Mutating a minibinder against the regulator SlyA

The target was the transcriptional regulator SlyA from Pirellulaceae.

Target sequence: MTESSLSDTLHRLMHAYKRQLRAGIETQQISLPITQLRVLKCIGRIPECTARSIAQRMNQDKGQLARLLNELTDVALIDKMANPQDRRSHFLVLTSAGKQILAKLEVVEKQAAGQMTRGLSSKEIKTFIRIAAAMMENSDDGGTSKRGTQRDG

Starting binder sequence: SAIERLEELAKEMDGEDEEQFARNALEILRDIREEGNYDELDEFEEEFYKVANYNDLDNDYQRAVYDLIEELKAERR

Structure prediction before any mutation:
């Protein structure tokens, strides 16, 4: 434990999670790869979602994202809607079929989380989530002033 | 063939070896360039796309591979 770096820990943790997801996706007979499922999840969670929204959230290659979105449209898991504020982009929305796939993914995600957190208390899990959220927020605030010196703990 | 080599790499990949998978994919692409087998490039890109999405390969590694693919496409023209 003390010999692992933060970077190594995060890398290994993400790979462990992906392994659990792939196993659950197979068990639930979801015929989509993990990347497509993450894109569907973004579309369901981001209000007025555009391709730009997804590219920023996922750091996804623009050319491959466009291909992926067309594939999801072709199999009727998402629809494109007119964007009155920018005619060069479309809002992306889930279809009924897309929502059904995400419902299956939710089961997979809950099972993966359950397996990975076996033996951990609710307090430990909440603490980990709080620490991770703080680390993510620090990454987002990289350009912000660092001179706020009064600390309440 | 390039596709067969990539398919073999994909069978051996687990989530802990994503960097090595990408390095090996780049090596296959360099062999395509060296041997002049540009006719394999489109099928290689298609298979890589499928494997990368199935495994949710880190986007930085994908970029490295797609960048070289685009470079080779320019050379084919």
């Amino acid at each position: 434990m003390t010999e692992s770096s933060l970077s190594d820990t995060l890398h290994r943790l993400m790979h462990a999670y992906k392994r659990q997801l792939r196993a659950g996706i197979e068990t639930q007979q979801i015929s989509l790869p993990i990347t497509q499922l993450r894109v569907l999840k973004c579309i369901g969670r981001i209000p007025e979602c555009t391709a730009r929204s997804i590219a920023q959230r996922m750091n996804q290659d623009k050319g491959q994202l466009a291909r992926l979105l067309n594939e999801l449209t072709d199999v009727a898991l998402i629809d494109k809607m007119a964007n009155p504020q920018d005619r060069r982009s479309h809002f992306l929305v889930l279809t009924s079929a897309g929502k059904q796939i995400l419902a299956k993914l939710e089961v997979v995600e809950k099972q993966a989380a359950g397996q990975m957190t076996r033996g951990l208390s609710s307090k430990e899990i909440k603490t980990f989530i709080r620490i991770a959220a703080a680390m993510m927020e620090n990454s987002d605030d990289g350009g912000t002033s660092k001179r706020g010196t009064q600390r309440d703990g | 063939s390039a596709i067969e080599r990539l398919e073999e790499l994909a069978k051996e990949m687990d989530g802990e070896d994503e960097e090595q998978f990408a390095r090996n994919a780049l090596e296959i692409l360099r062999d395509i360039r060296e041997e002049g087998n540009y006719d394999e490039l489109d099928e290689f890109e298609e298979e890589f796309y499928k494997v990368a999405n199935y495994n949710d390969l880190d986007n930085d590694y994908q970029r490295a591979v797609y960048d070289l693919i685009e470079e080779l496409k320019a050379e084919r023209r």

All structures and binding effects described here were computed, and only experiments could confirm them.

The first mutant combined Y49R and Q62K. Binder Tyr49, in helix 3, lay against target Arg67 and Glu71 and hydrogen-bonded to the latter, while binder Gln62 only grazed target Gln60. Predicted binding was reduced, and the starting design remained the parent sequence. The mutant could not be placed reliably on the target, but an arginine at position 49 may have been repelled by target Arg67.

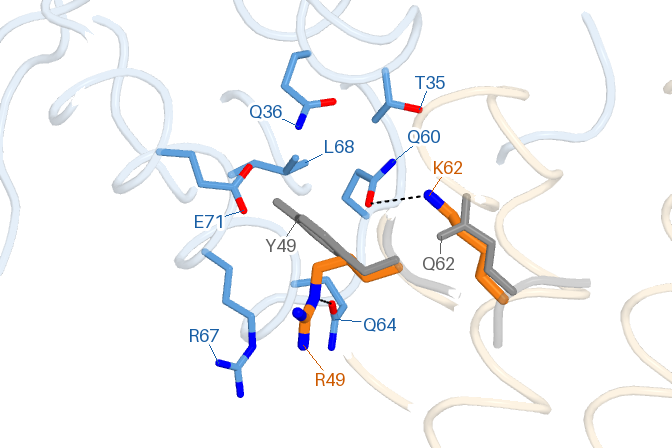
Y49R and Q62K near target Gln60, Arg67 and Glu71, with old side chains gray, new ones orange and target residues blue. Only one of the repeated predictions is pictured each time, with dashes for its possible hydrogen bonds; the description keeps to bonds found in a majority of the models.

N53L was paired with Q62L. Binder Asn53, in helix 3, nestled against target Pro33, Thr35 and Gln36, with main-chain hydrogen bonds to Ile34 and Thr35; binder Gln62 was peripheral. Computed binding went down. No dependable complex emerged, though leucine plausibly fitted poorly where the two backbones met.

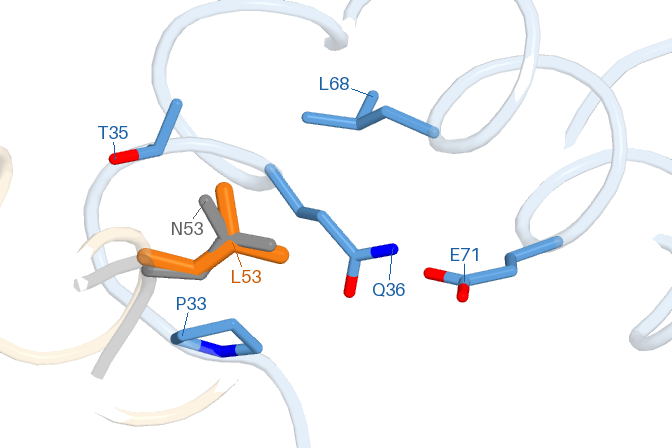
N53L beside target Pro33, Thr35 and Gln36.

G15S and Y49D changed a binder loop glycine, whose backbone hydrogen-bonded to target His15, and the tyrosine facing target Arg67 and Glu71. The pair was predicted to impair binding severely. The bound geometry was uncertain, but aspartate would have exchanged a broad ring for a negative charge near target Glu71, and serine might have restricted the loop.

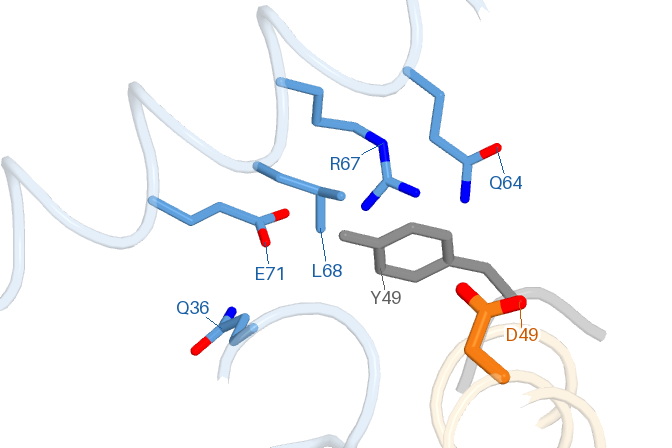
Y49D with target Arg67, Leu68 and Glu71.

In the next mutant, E16H replaced a loop glutamate resting on target His15, and Y49Q replaced the same tyrosine. Predicted binding was much weaker, with no well-defined binding mode. Glutamine can still donate a hydrogen bond, so the missing aromatic surface may have mattered, although the loop mutation could also have contributed.

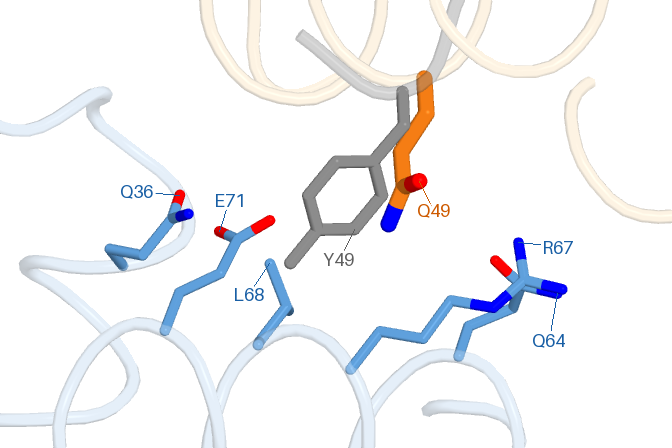
Y49Q with target Gln64, Arg67 and Glu71.

Y49R was then combined with Y54H, which altered a helix 3 tyrosine lying against target Arg22. Computed binding fell sharply. New contacts could not be assigned, but each original ring had rested on a target arginine, and losing both of these broad contacts was probably costly.

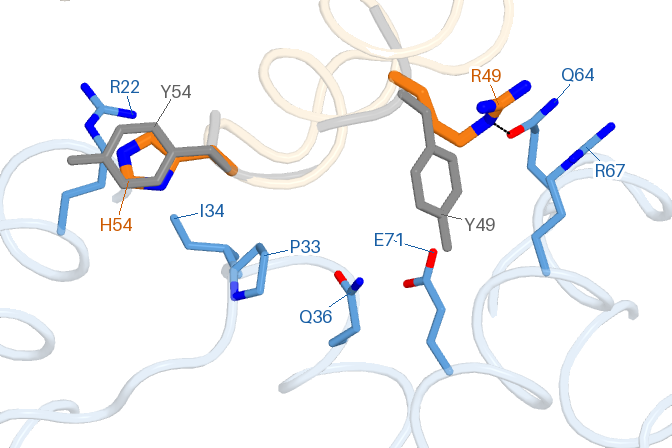
Y49R and Y54H near target Arg22, Arg67 and Glu71.

E46Y and Y49Q both faced target Arg67, with which binder Glu46 formed a salt bridge. Together they were predicted to be very harmful. No trustworthy arrangement was found; apparently a tyrosine one helical turn away could not make up for the loss of the original ring and the charge pair.

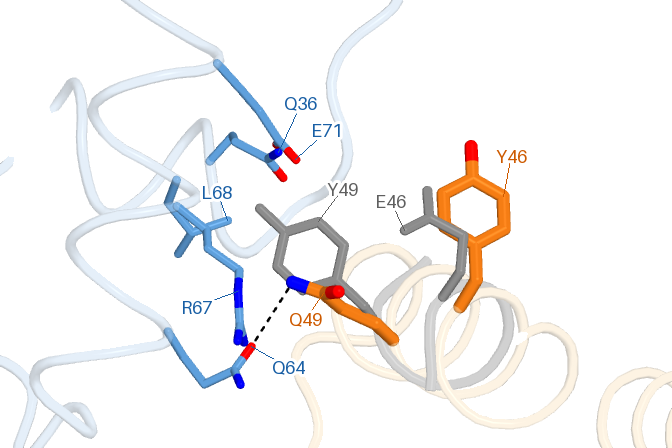
E46Y and Y49Q around target Gln64, Arg67 and Glu71.

Another mutant joined Y49R to Y54T, again replacing the rings against target Arg67 and Arg22. Predicted binding was greatly reduced, and the complex was poorly defined. Short, branched threonine presumably could not cover the arginine as tyrosine had, though its effect was inseparable from that of Y49R.

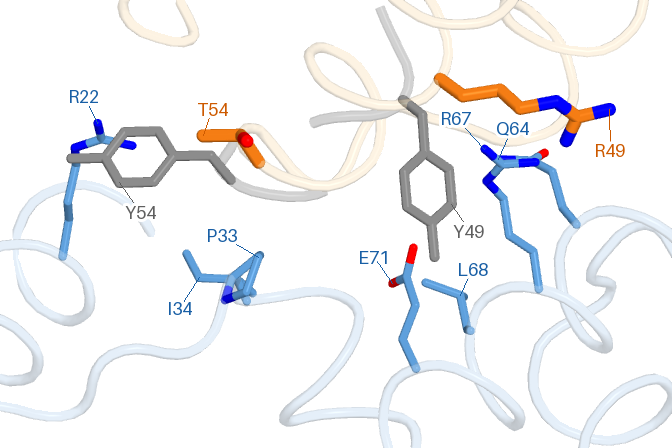
Y49R and Y54T near target Arg22, Arg67 and Glu71.

A52H and Y66T changed an alanine in faint contact with target Thr35 and a helix 4 tyrosine leaning on target Gln64. Computed binding went down steeply. Without a reliable structure, crowding by the larger histidine and reduced packing by threonine were both possible explanations.

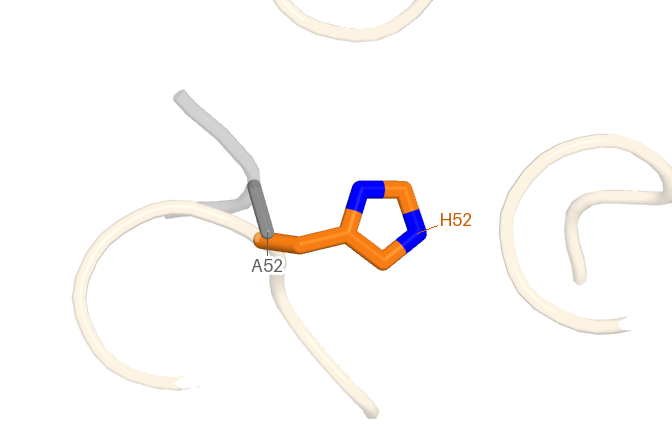
A52H, with no target residue close enough to be drawn.

N53Y came with D56S. Besides the asparagine at target Thr35, this removed binder Asp56, a loop residue that formed a salt bridge with target Arg38, hydrogen-bonded to Thr35 and contacted Lys18 and Ile34. The mutations were predicted to impair binding greatly. The mutant's position was unresolved, but serine could not supply the charge, and tyrosine may have been too bulky for the asparagine's site.

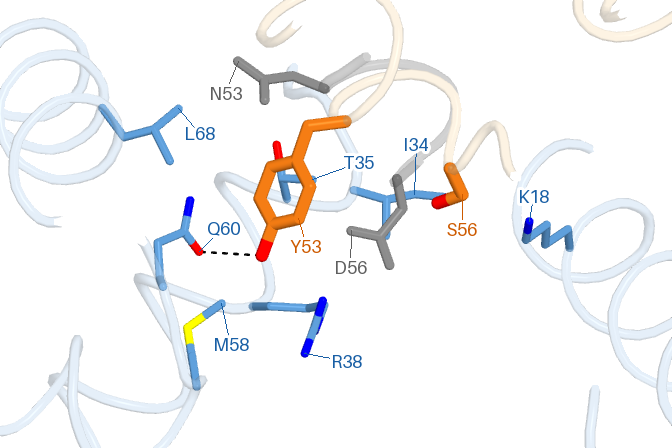
N53Y and D56S among target Lys18, Ile34, Thr35 and Arg38.

E45D and E70R altered two binder glutamates: Glu45 in helix 3 brushed target Gln64, and Glu70 in helix 4 had no lasting partner. Predicted binding was improved, and this mutant became the parent sequence. Binder Asp45 formed a salt bridge with target Arg67, and binder Arg70 formed one with target Asp61. Elsewhere, binder Asp60 gained a hydrogen bond to target Asn59, while binder Asp67 came near the similarly charged target Asp61. The new charge pairs probably outweighed that repulsion, although neither mutation was tested alone.

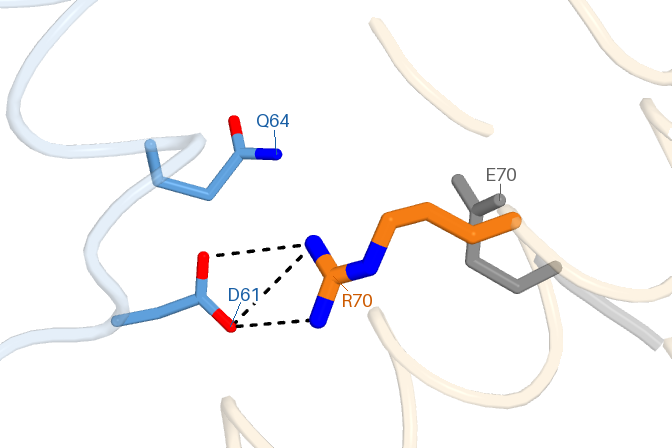
E70R beside target Asp61 and Gln64.

On this background, A52Y enlarged the alanine near target Thr35, and R70Y replaced the arginine paired with target Asp61. Predicted binding was far weaker. No convincing complex was obtained, but tyrosine could not preserve the salt bridge, and a ring at position 52 may again have caused crowding.

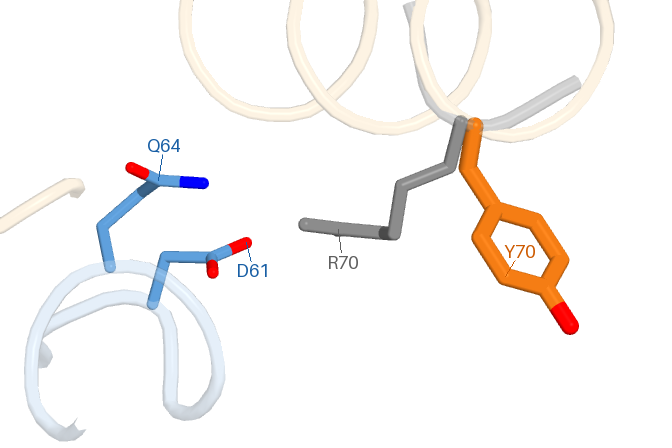
R70Y near target Asp61 and Gln64, with the mutant laid onto the parent's pose.

Y49V was combined with N59L. Binder Tyr49 still met target Arg67 and Glu71, while binder Asn59, in helix 4, hydrogen-bonded to the backbone of target Met58 and touched target Asn59 and Gln60. Computed binding dropped markedly, leaving the geometry in doubt. Neither aliphatic side chain could form the former hydrogen bonds, which likely contributed.

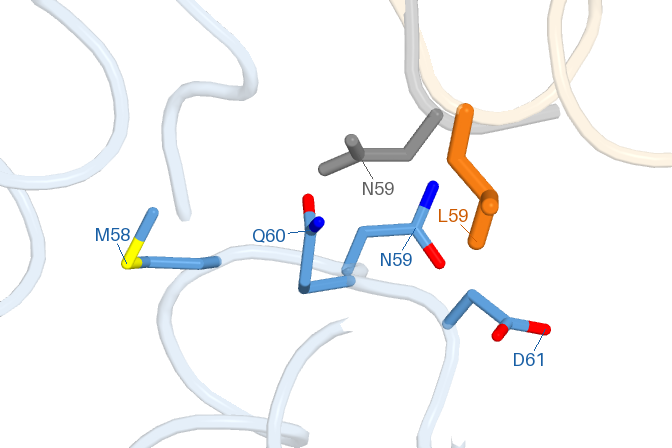
Binder N59L against target Met58, Asn59 and Gln60.

Y49L and D56N changed that tyrosine along with the aspartate bridging to target Arg38. This combination was predicted to be highly harmful. Its contacts could not be established. Leucine kept hydrophobicity and asparagine kept shape, which suggested that the tyrosine's ring and hydroxyl, the aspartate's charge, or both were needed.

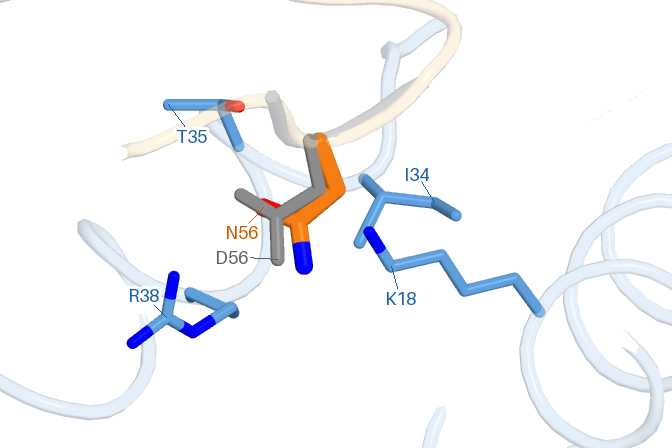
D56N near target Lys18, Thr35 and Arg38, with the mutant laid onto the parent's pose.

Y66T and R70H replaced the helix 4 partners of target Gln64 and Asp61, respectively. Predicted binding was strongly reduced. Binder Thr66 still touched target Gln64, but binder His70 made no persistent contact. The lost salt bridge was a likely cause, since histidine is shorter than arginine and mostly uncharged, though the smaller surface at position 66 may have added to it.

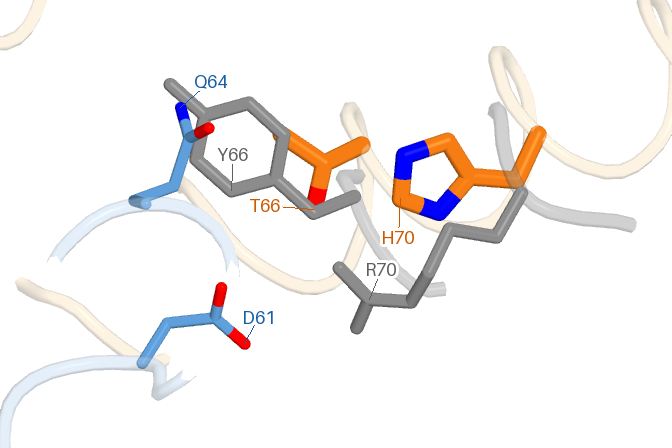
Y66T and R70H with target Asp61 and Gln64.

N53H and R63H changed the asparagine beside target Pro33, Thr35 and Gln36 and a helix 4 arginine hydrogen-bonded to target Asn59. Computed binding went down substantially. Binder His53 kept most contacts, losing the main-chain bond to target Ile34 but adding a hydrogen bond to target Gln36. Binder His63 retained the bonds to target Asn59 and touched target Asp61. Binder Tyr49 also gained contacts with target Gln64 and Leu68, and binder Asp67 no longer sat near target Asp61. These contacts did not explain so large a loss.

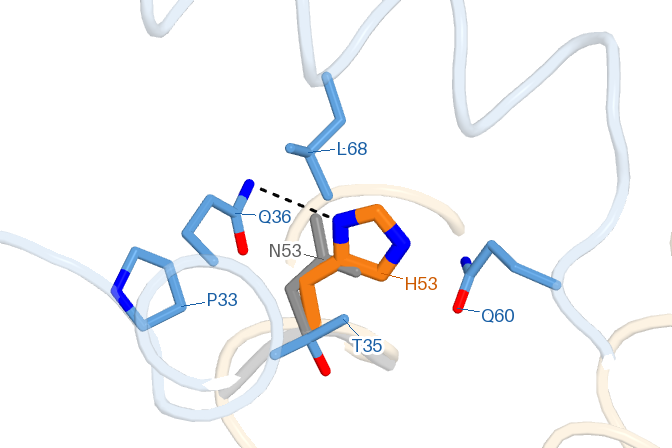
N53H beside target Pro33, Thr35 and Gln36.

N53D and Y54R altered adjacent binder residues that rested on the target's Thr35 segment and Arg22, respectively. Much weaker binding was predicted, with no settled orientation. Aspartate may have been costly to shield from water, and the new arginine would have faced another positive charge.

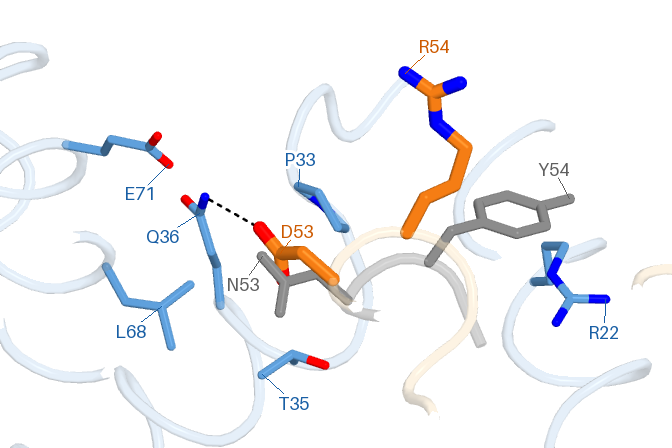
N53D and Y54R near target Arg22, Pro33 and Thr35.

Y49R and N53D introduced charges at the binder positions facing target Arg67 and Thr35. They were predicted to impair binding heavily. The complex was too uncertain to interpret, but the result agreed with a preference for the original neutral side chains.

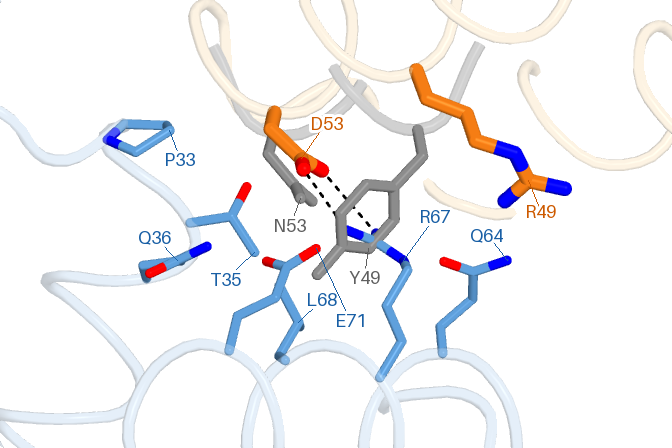
Y49R and N53D with target Thr35, Gln36, Arg67 and Glu71.

M13F and N55Y changed a loop methionine with no regular target contact and a helix 3 asparagine whose backbone hydrogen-bonded to target Lys18. Computed binding went up, and both mutations were kept. Binder Tyr55 lay against target Arg22, while binder Phe13 found no steady partner. Binder Asp14 gained a backbone hydrogen bond to target His15, Tyr49 reached target Leu68, and Asp56 took over from binder Glu18 in pairing with target Lys18. Binder Asp60 and Arg63 lost hydrogen bonds to the side chain of target Asn59. Added aromatic cover for the target arginine was a plausible benefit, but Phe13 might also have helped by reshaping its loop.

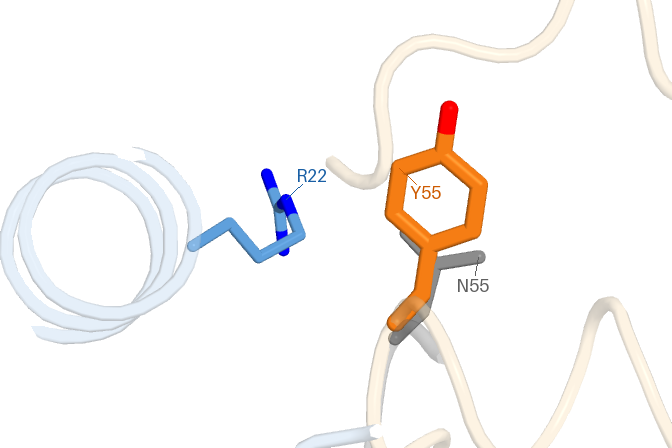
N55Y beside target Arg22.

The best design overall carried M13F, E45D, N55Y and E70R, and its predicted binding was much stronger than that of the starting design, with a confidently modelled interface.

Final binder sequence: SAIERLEELAKEFDGEDEEQFARNALEILRDIREEGNYDELDEFDEEFYKVANYYDLDNDYQRAVYDLIRELKAERR

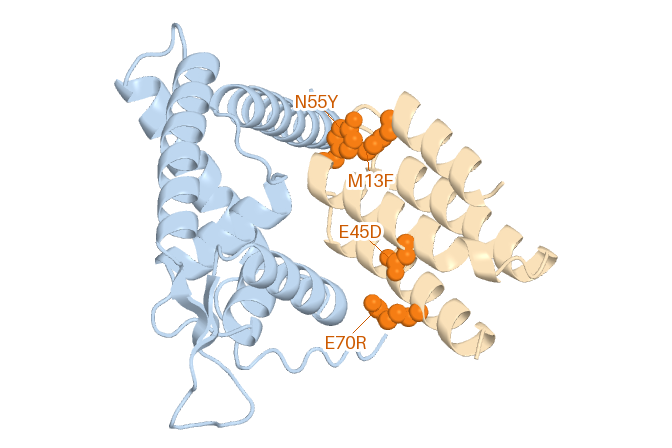
The whole final complex, with the target pale blue, the binder pale orange and side chains that differ from the start as orange spheres.

The predictions favored a binder that matched the target's charges patch by patch: Asp45 and Glu46 at target Arg67, Asp56 at target Lys18 and Arg38, and Arg70 at target Asp61. They also favored tyrosines against long polar side chains, with Tyr49 at target Arg67 and Glu71, Tyr54 and Tyr55 at target Arg22, and Tyr66 at target Gln64. Small neutral amides, binder Asn53 and Asn59, appeared to suit close approaches to the target backbone, while the binder's Asp14 to Glu16 loop met target His11 and His15.

The changes to avoid, by these predictions, were replacing binder Tyr49, Asn53 or Tyr54, neutralizing Asp56 or Arg70, and putting a ring in place of Ala52. Because every mutant carried two mutations, these preferences remained inferences, best supported at positions 49 and 53, where varied replacements consistently accompanied weaker computed binding. The favored mutants left that central set intact and added complementary charge or aromatic surface around it.